# Nanobody design against a nucleotidyltransferase

The target is a nucleotidyltransferase, possibly one domain of a larger protein. Its binding site is mostly helical, combining acidic and hydrophobic side chains with an adjoining loop. The binder is a 118-residue nanobody, numbered sequentially along the chain rather than by an antibody convention.

Target sequence: MERLKLRYNDCRNAIKTLKIILDEKYSIIVRDATIQRFEYTFEAFWKFVKEFLREREGIVCNSPKKCFRELFSIGEVIGEKEATKLLEMVDDRNMTSHTYKEEVAQILFNWINGYYKLMEKTISKLDILMTI

Starting nanobody: QVQLVQSGGGLVQAGGSLRLSCAASVRLDDIRFMGWYRQAPGKQRELVADIYSSGSTFYADSGKGRFTISRDNAKNTVYLQMNRLKPEDTAVYYCHAIVGSDDVELAWGQGTQVTVSS

The predicted pose of the binder on its target:
């Protein structure tokens, strides 16, 4: 319970920082900051999902992909389309170490706004379940 | 060492349509992104559209609503359907692919000229 609330707060704070930079006018500096904020927002987000599944469902998952598959399996939080996008997000998170390549950085940046919206929507649904 | 072979393109009047094709030497399921960049004379290369192996798509603002990217897994080919073409769409169009997540490989097609006359 207390650990779940701490993970929730960390995830919300990370999402806020990502939203702020996504609203900035594009530049190479803004792009690089967006990718960095995506990296730590992703980490906070999947660790929150992990703790939610452990605390509320008794499910243990030790990787982002496993956790997102289990989140789909419990139903009523995310559908198949959302689960597919979360799994794609894991692969894109793994690409962030290659953003010194211009094309990789630009492609990843183009997708981050969609991932922000997906994470925000998912945490909002989980927040409702936490209050029950 | 993914090979990308482009076809399509050419000269068209404003308001017309073209379809670009890009065939990959590997299964599309093994490619994370495929898509199109374009480069007009004197300008930097810019992204046009991308498609994920799942079918998820992204469109740059310049072609949004006019361009459609699609996949044919049986033919290992990605298509860019370009409708309501404008003279400012004149450029060399390059197919690209990103393969892998740990050891990322970038591949480019040879380029296809698209010329839109007014």
């Amino acid at each position: 319970m207390e650990r779940l609330k701490l993970r929730y707060n960390d995830c919300r704070n990370a999402i806020k920082t990502l939203k702020i930079i996504l609203d900035e006018k594009y530049s190479i500096i803004v792009r690089d900051a967006t990718i960095q904020r995506f990296e730590y927002t992703f980490e906070a987000f999947w660790k929150f999902v992990k703790e939610f599944l452990r605390e509320r469902e008794g499910i243990v998952c030790n990787s982002p992909k496993k956790c997102f598959r289990e989140l789909f399996s419990i139903g009523e939080v995310i559908g198949e389309k959302e689960a597919t996008k979360l799994l794609e997000m894991v692969d894109d998170r793994n690409m962030t170490s290659h953003t010194y390549k211009e094309e990789v950085a630009q492609i990843l940046f183009n997708w981050i706004n969609g991932y922000y919206k997906l994470m925000e929507k998912t945490i909002s649904k989980l927040d409702i379940l936490m209050t029950i | 060492q993914v090979q990308l072979v482009q076809s399509g393109g050419g000269l068209v009047q404003a308001g017309g349509s073209l379809r670009l094709s890009c065939a990959a030497s590997v299964r599309l399921d093994d490619i994370r992104f495929m898509g199109w960049y374009r480069q007009a004379p004197g300008k930097q290369r810019e992204l046009v559209a991308d498609i994920y192996s799942s079918g998820s798509t992204f469109y740059a603002d310049s072609g949004k609503g006019r361009f459609t990217i699609s996949r044919d897994n049986a033919k290992n080919t990605v298509y860019l359907q370009m409708n309501r073409l404008k003279p400012e769409d004149t450029a060399v169009y390059y197919c690209h692919a990103i393969v892998g997540s740990d050891d990322v490989e970038l591949a480019w097609g040879q380029g296809t000229q698209v010329t839109v006359s007014s």

None of these binders has been made or assayed, and all structures and outcomes are computed. Each design adds one substitution to the reference, the best design so far, and is compared with it.

## Contacts from the CDR loops

D50S, in CDR2, leaves predicted binding about the same, and the starting design stays the reference. The binder's Asp50 only grazes target Ile107 and Trp111, and the smaller, uncharged serine grazes just Trp111. The carboxylate appears to contribute little in this setting.

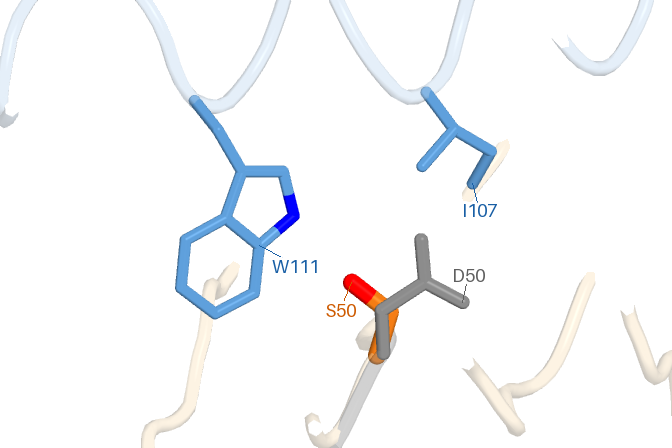
D50S beside target Ile107 and Trp111, with the old side chain in gray, the new one in orange and target residues in blue. Here and below, any dashes link polar atoms that lie close in one sampled model; only those that persist from model to model count as bonds in the text.

R32Q, in CDR1, is predicted to weaken binding and is dropped. The binder's Arg32 forms salt bridges with target Asp91 and Asp92, hydrogen-bonds to the Asp91 backbone and rests against Asp91 and Met95. The glutamine variant cannot be placed with confidence. Glutamine is shorter and neutral, so it probably cannot replace a positive charge reaching into this acidic patch.

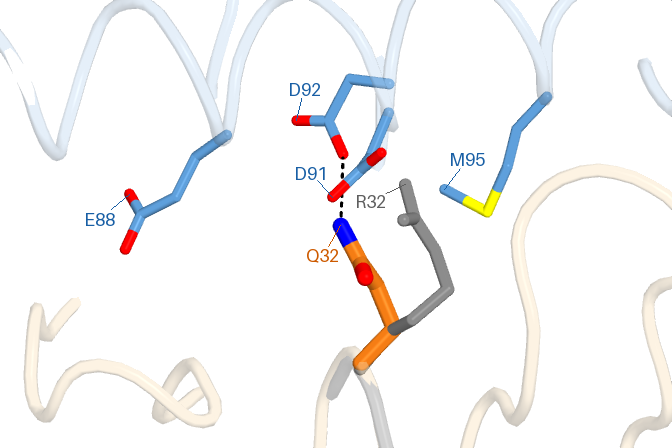
R32Q with target Glu88, Asp91, Asp92 and Met95.

V104Q, in CDR3, ranks worse and is set aside. The binder's Val104 lies against target His98, and its backbone hydrogen-bonds to target Lys101. With the longer, polar glutamine, the modelled binding position is uncertain. Losing a compact contact with the target's loop may matter in this reference.

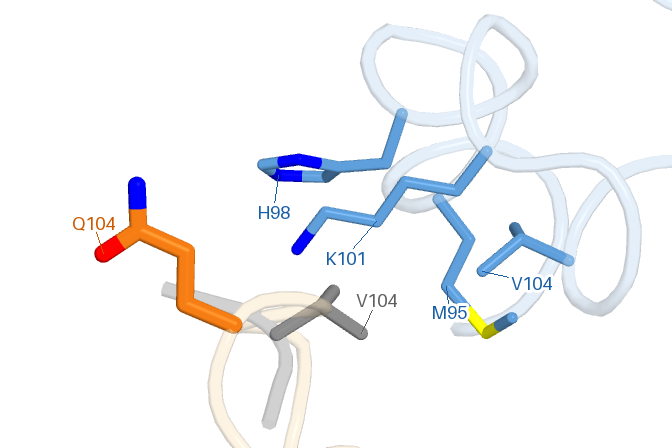
V104Q laid onto the earlier design's pose, with target Met95, His98, Lys101 and Val104.

S101D, also in CDR3, makes no real difference to the prediction and is not kept. The binder's Ser101 brushes target Asp91, Asn94, Met95 and His98, whereas aspartate brushes only His98. Binder Leu106 gains packing against target Val104, while binder Asp102 loses its backbone hydrogen bond to His98. These shifts may offset each other.

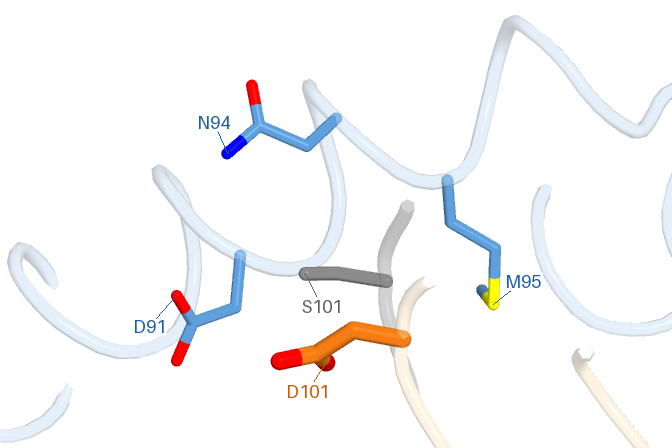
S101D with target Asp91, Asn94 and Met95.

## Around target Ile107, Asn110 and Trp111

F58I, in CDR2, brings a large predicted gain and becomes the reference. Phenylalanine and isoleucine both pack against target Asn110 and Trp111, and binder Tyr52 actually loses its hydrogen bond to target Tyr115. The contacts therefore do not explain the gain. One possibility is that a smaller, branched side chain fits beside the tryptophan more easily than a rigid ring.

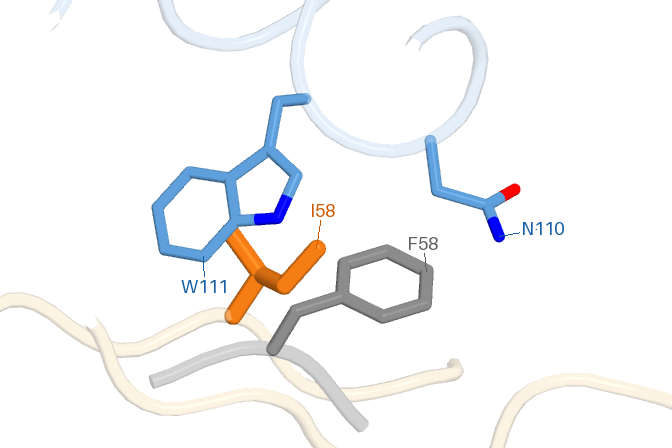
F58I with target Asn110 and Trp111.

H96F, at the base of CDR3, comes out behind in the prediction and is discarded. The binder's His96 sits against target Ile107, and so does phenylalanine. A greasier ring might seem a good match for isoleucine, and the contacts give no reason for the loss. Histidine's polarity or smaller ring may suit this position better.

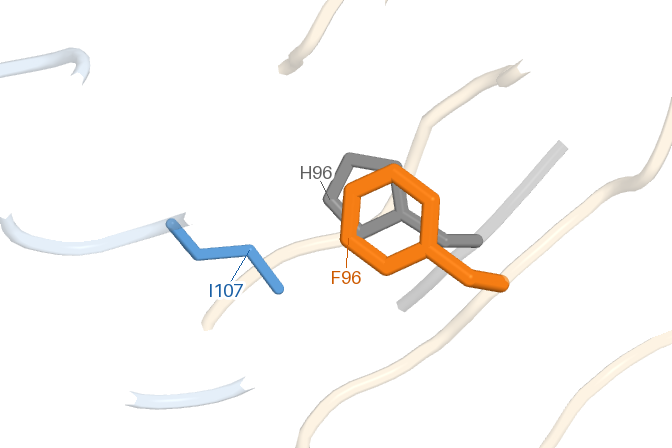
H96F with target Ile107.

H96L is also a predicted loss, so histidine stays. Leucine keeps the contact with target Ile107, but binder Phe33 no longer packs against target Met95, nor binder Tyr37 against Ile107. With aromatic and aliphatic replacements both behind, histidine seems to offer something beyond hydrophobic contact, perhaps support for neighbouring side chains.

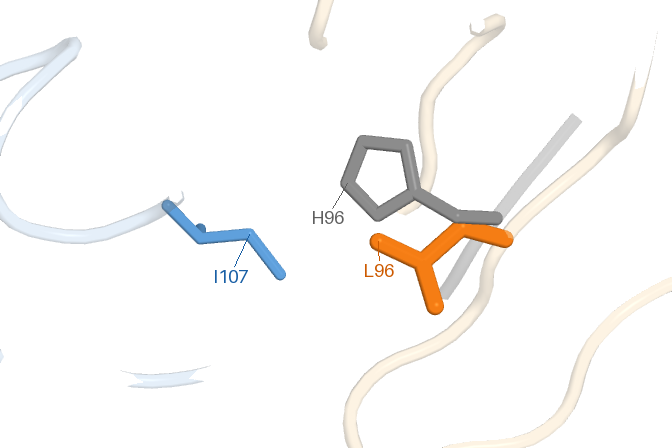
H96L with target Ile107.

I98W, in CDR3, scores far below the reference and is not carried forward. The binder's Ile98 nestles against target Met95 and Ile107, a hydrophobic surface well matched to an aliphatic side chain. Tryptophan yields no reliable model of the complex, plausibly because its bulky ring system does not fit there.

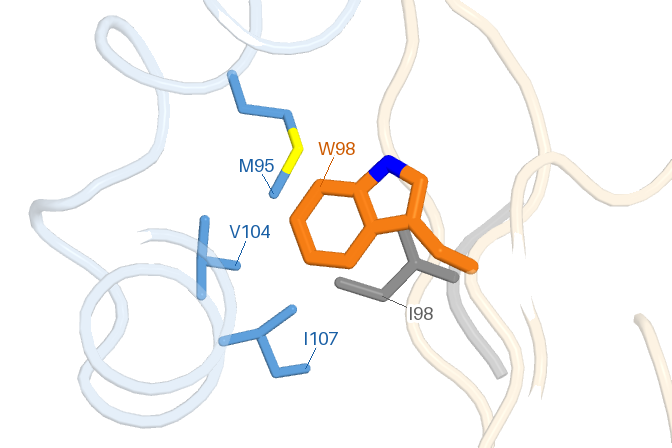
I98W with target Met95, Val104 and Ile107.

## Around target Glu88, Asp91 and Asp92

R32G is predicted to weaken binding sharply, and arginine is retained. In this reference, binder Arg32 makes a salt bridge with target Asp92, hydrogen-bonds to the Asp91 backbone and packs against Asp91 and Met95. The glycine variant has no well-defined placement. Glutamine and glycine both remove the charge, and glycine also removes the side chain's packing surface, which may explain its greater cost.

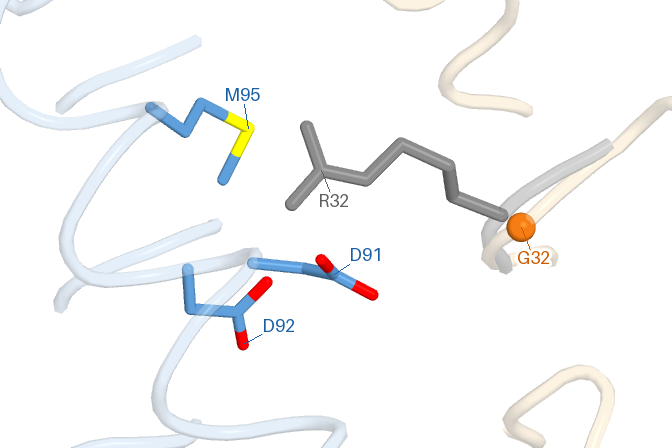
R32G laid onto the earlier design's pose, with target Asp91, Asp92 and Met95.

S54R, in CDR2, ranks far worse and is left out. The binder's Ser54 hydrogen-bonds to target Glu88, while the arginine variant gives no dependable binding geometry. Although arginine could pair with glutamate in principle, it may be too long for a spot that a short hydroxyl already reaches.

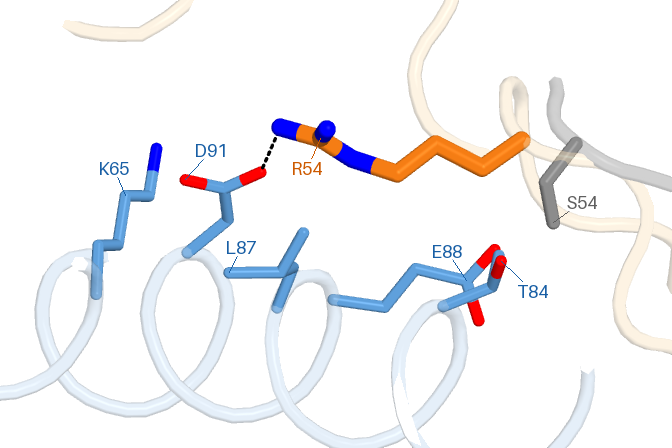
S54R with target Lys65, Thr84, Leu87, Glu88 and Asp91.

Y52R, also in CDR2, comes out far ahead in the prediction and becomes the reference, carrying F58I with it. The binder's Tyr52 packs against target Glu88, Asp92 and Trp111 and hydrogen-bonds to Asp92. Arginine keeps the packing with Glu88 and Trp111, forms a salt bridge with Asp92 and restores the hydrogen bond to target Tyr115.

The likely advantage is that arginine can lie along the tryptophan while delivering a positive charge to the acidic patch. Elsewhere, binder Ser101 gains a backbone hydrogen bond to target His98, and binder Val104 loses contact with target Met95.

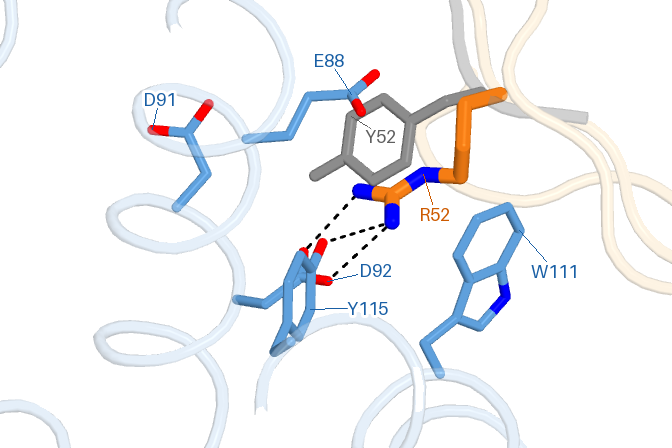
Y52R with target Glu88, Asp91, Asp92, Trp111 and Tyr115.

## CDR3 and the target's loop

V104Q, now combined with F58I and Y52R, ranks level with the reference and is not adopted. Valine's packing against target His98 and backbone hydrogen bond to target Lys101 give way to glutamine packing against target Met95. Binder Ser101 also loses its backbone hydrogen bond to His98. The same substitution ranked worse in the starting design, so the revised CDR2 may make the interface less dependent on this loop.

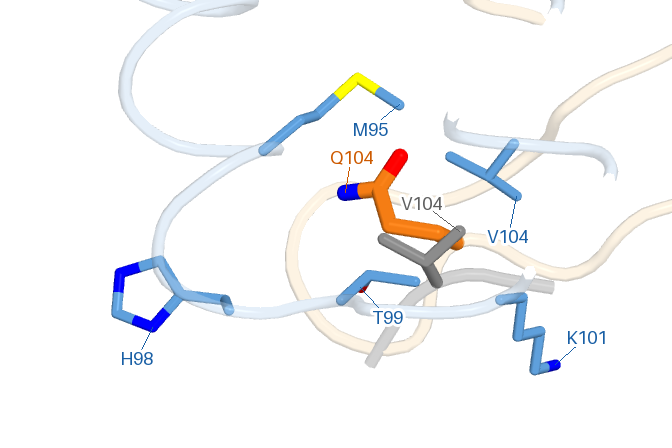
V104Q with target Met95, His98, Thr99, Lys101 and Val104.

L106I, in CDR3, is predicted to strengthen binding and joins F58I and Y52R in the new reference. Leucine packs against target Glu103, and isoleucine contacts target Lys101 as well. Binder Asp50, Ile98 and Val104 gain packing against target Ile107, Glu103 and Met95, respectively.

In exchange, binder Arg32 and Phe33 lose packing against target Asp91 and Met95, respectively, and binder Tyr37 loses a hydrogen bond to target Asn110. Branching closer to the backbone may seat CDR3 more snugly, though so many shifts leave the cause uncertain.

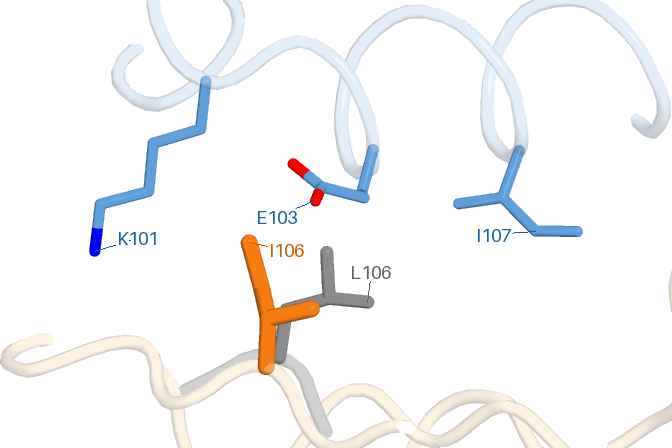
L106I with target Lys101, Glu103 and Ile107.

## The margins of the interface

With V99L, in CDR3, predicted binding is essentially unchanged, and the reference stands. Neither valine nor leucine makes lasting contact with the target, so the added hydrophobic bulk presumably has nothing to engage.

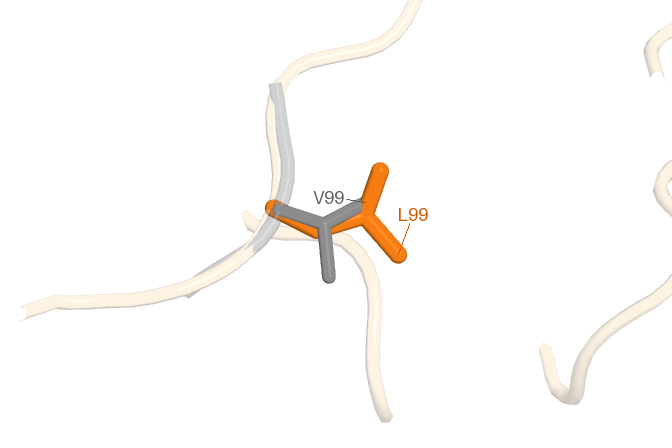
V99L, with no target residue close enough to be drawn.

T57S, in CDR2, is neutral in the prediction and is not kept. Threonine and serine both only skim target Trp111, suggesting that threonine's extra methyl group does little for the interface.

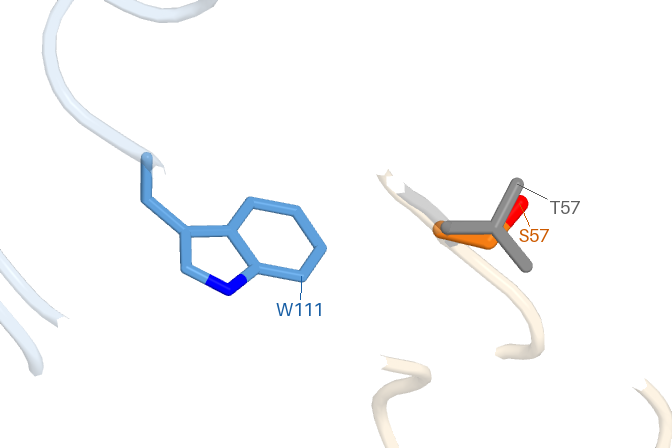
T57S with target Trp111.

D102N, in CDR3, scores about even with the reference, which stays in place. Aspartate and asparagine each make only glancing contact with target His98, so the negative charge seems unimportant here.

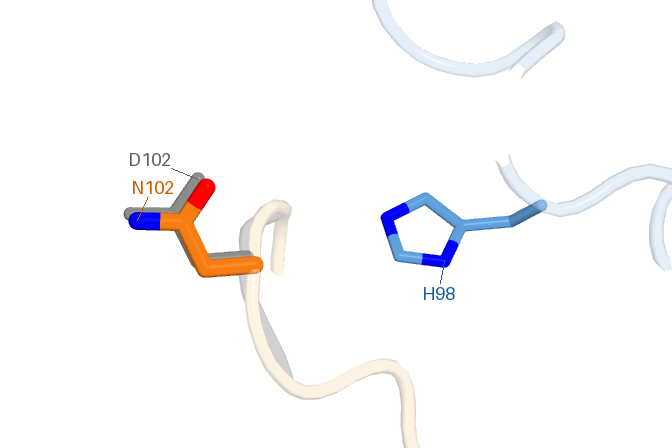
D102N with target His98.

## The resulting complex

The best design overall carries Y52R, F58I and L106I. It ranks far better than the starting nanobody, and its interface is predicted with confidence.

Final sequence: QVQLVQSGGGLVQAGGSLRLSCAASVRLDDIRFMGWYRQAPGKQRELVADIRSSGSTIYADSGKGRFTISRDNAKNTVYLQMNRLKPEDTAVYYCHAIVGSDDVEIAWGQGTQVTVSS

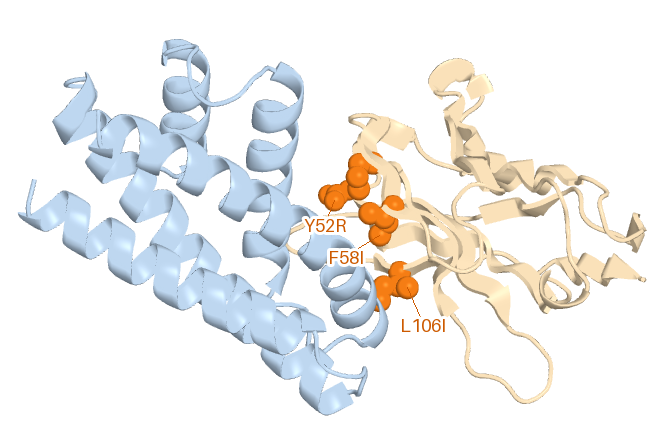
The whole final complex, with the target in pale blue, the binder in pale orange and side chains that differ from the start as orange spheres.

## What this target wants from a binder

The predictions favor well-placed positive charge at the acidic patch. In the final model, binder Arg32 pairs with target Asp91, and binder Arg52 pairs with target Asp92 while contacting Trp111 and Tyr115. Target Glu88 takes hydrogen bonds from the small hydroxyls of binder Ser54 and Ser56.

Elsewhere they favor compact, branched hydrophobic side chains: binder Ile58 against target Asn110 and Trp111, Ile98 against target Glu103, Val104 and Ile107, and Ile106 against target Lys101 and Glu103. Binder Phe33 and Asp50 also cover target Ile107 and Trp111, while the backbones of binder Ser101 and Val104 hydrogen-bond to target His98 and Lys101, respectively.

The predictions argue against removing the binder's Arg32, replacing His96 with phenylalanine or leucine, or putting bulky arginine at position 54 or tryptophan at 98. Glutamine at binder position 104 is at best neutral, and the small changes tried at positions 50, 57, 99, 101 and 102 offer no predicted benefit.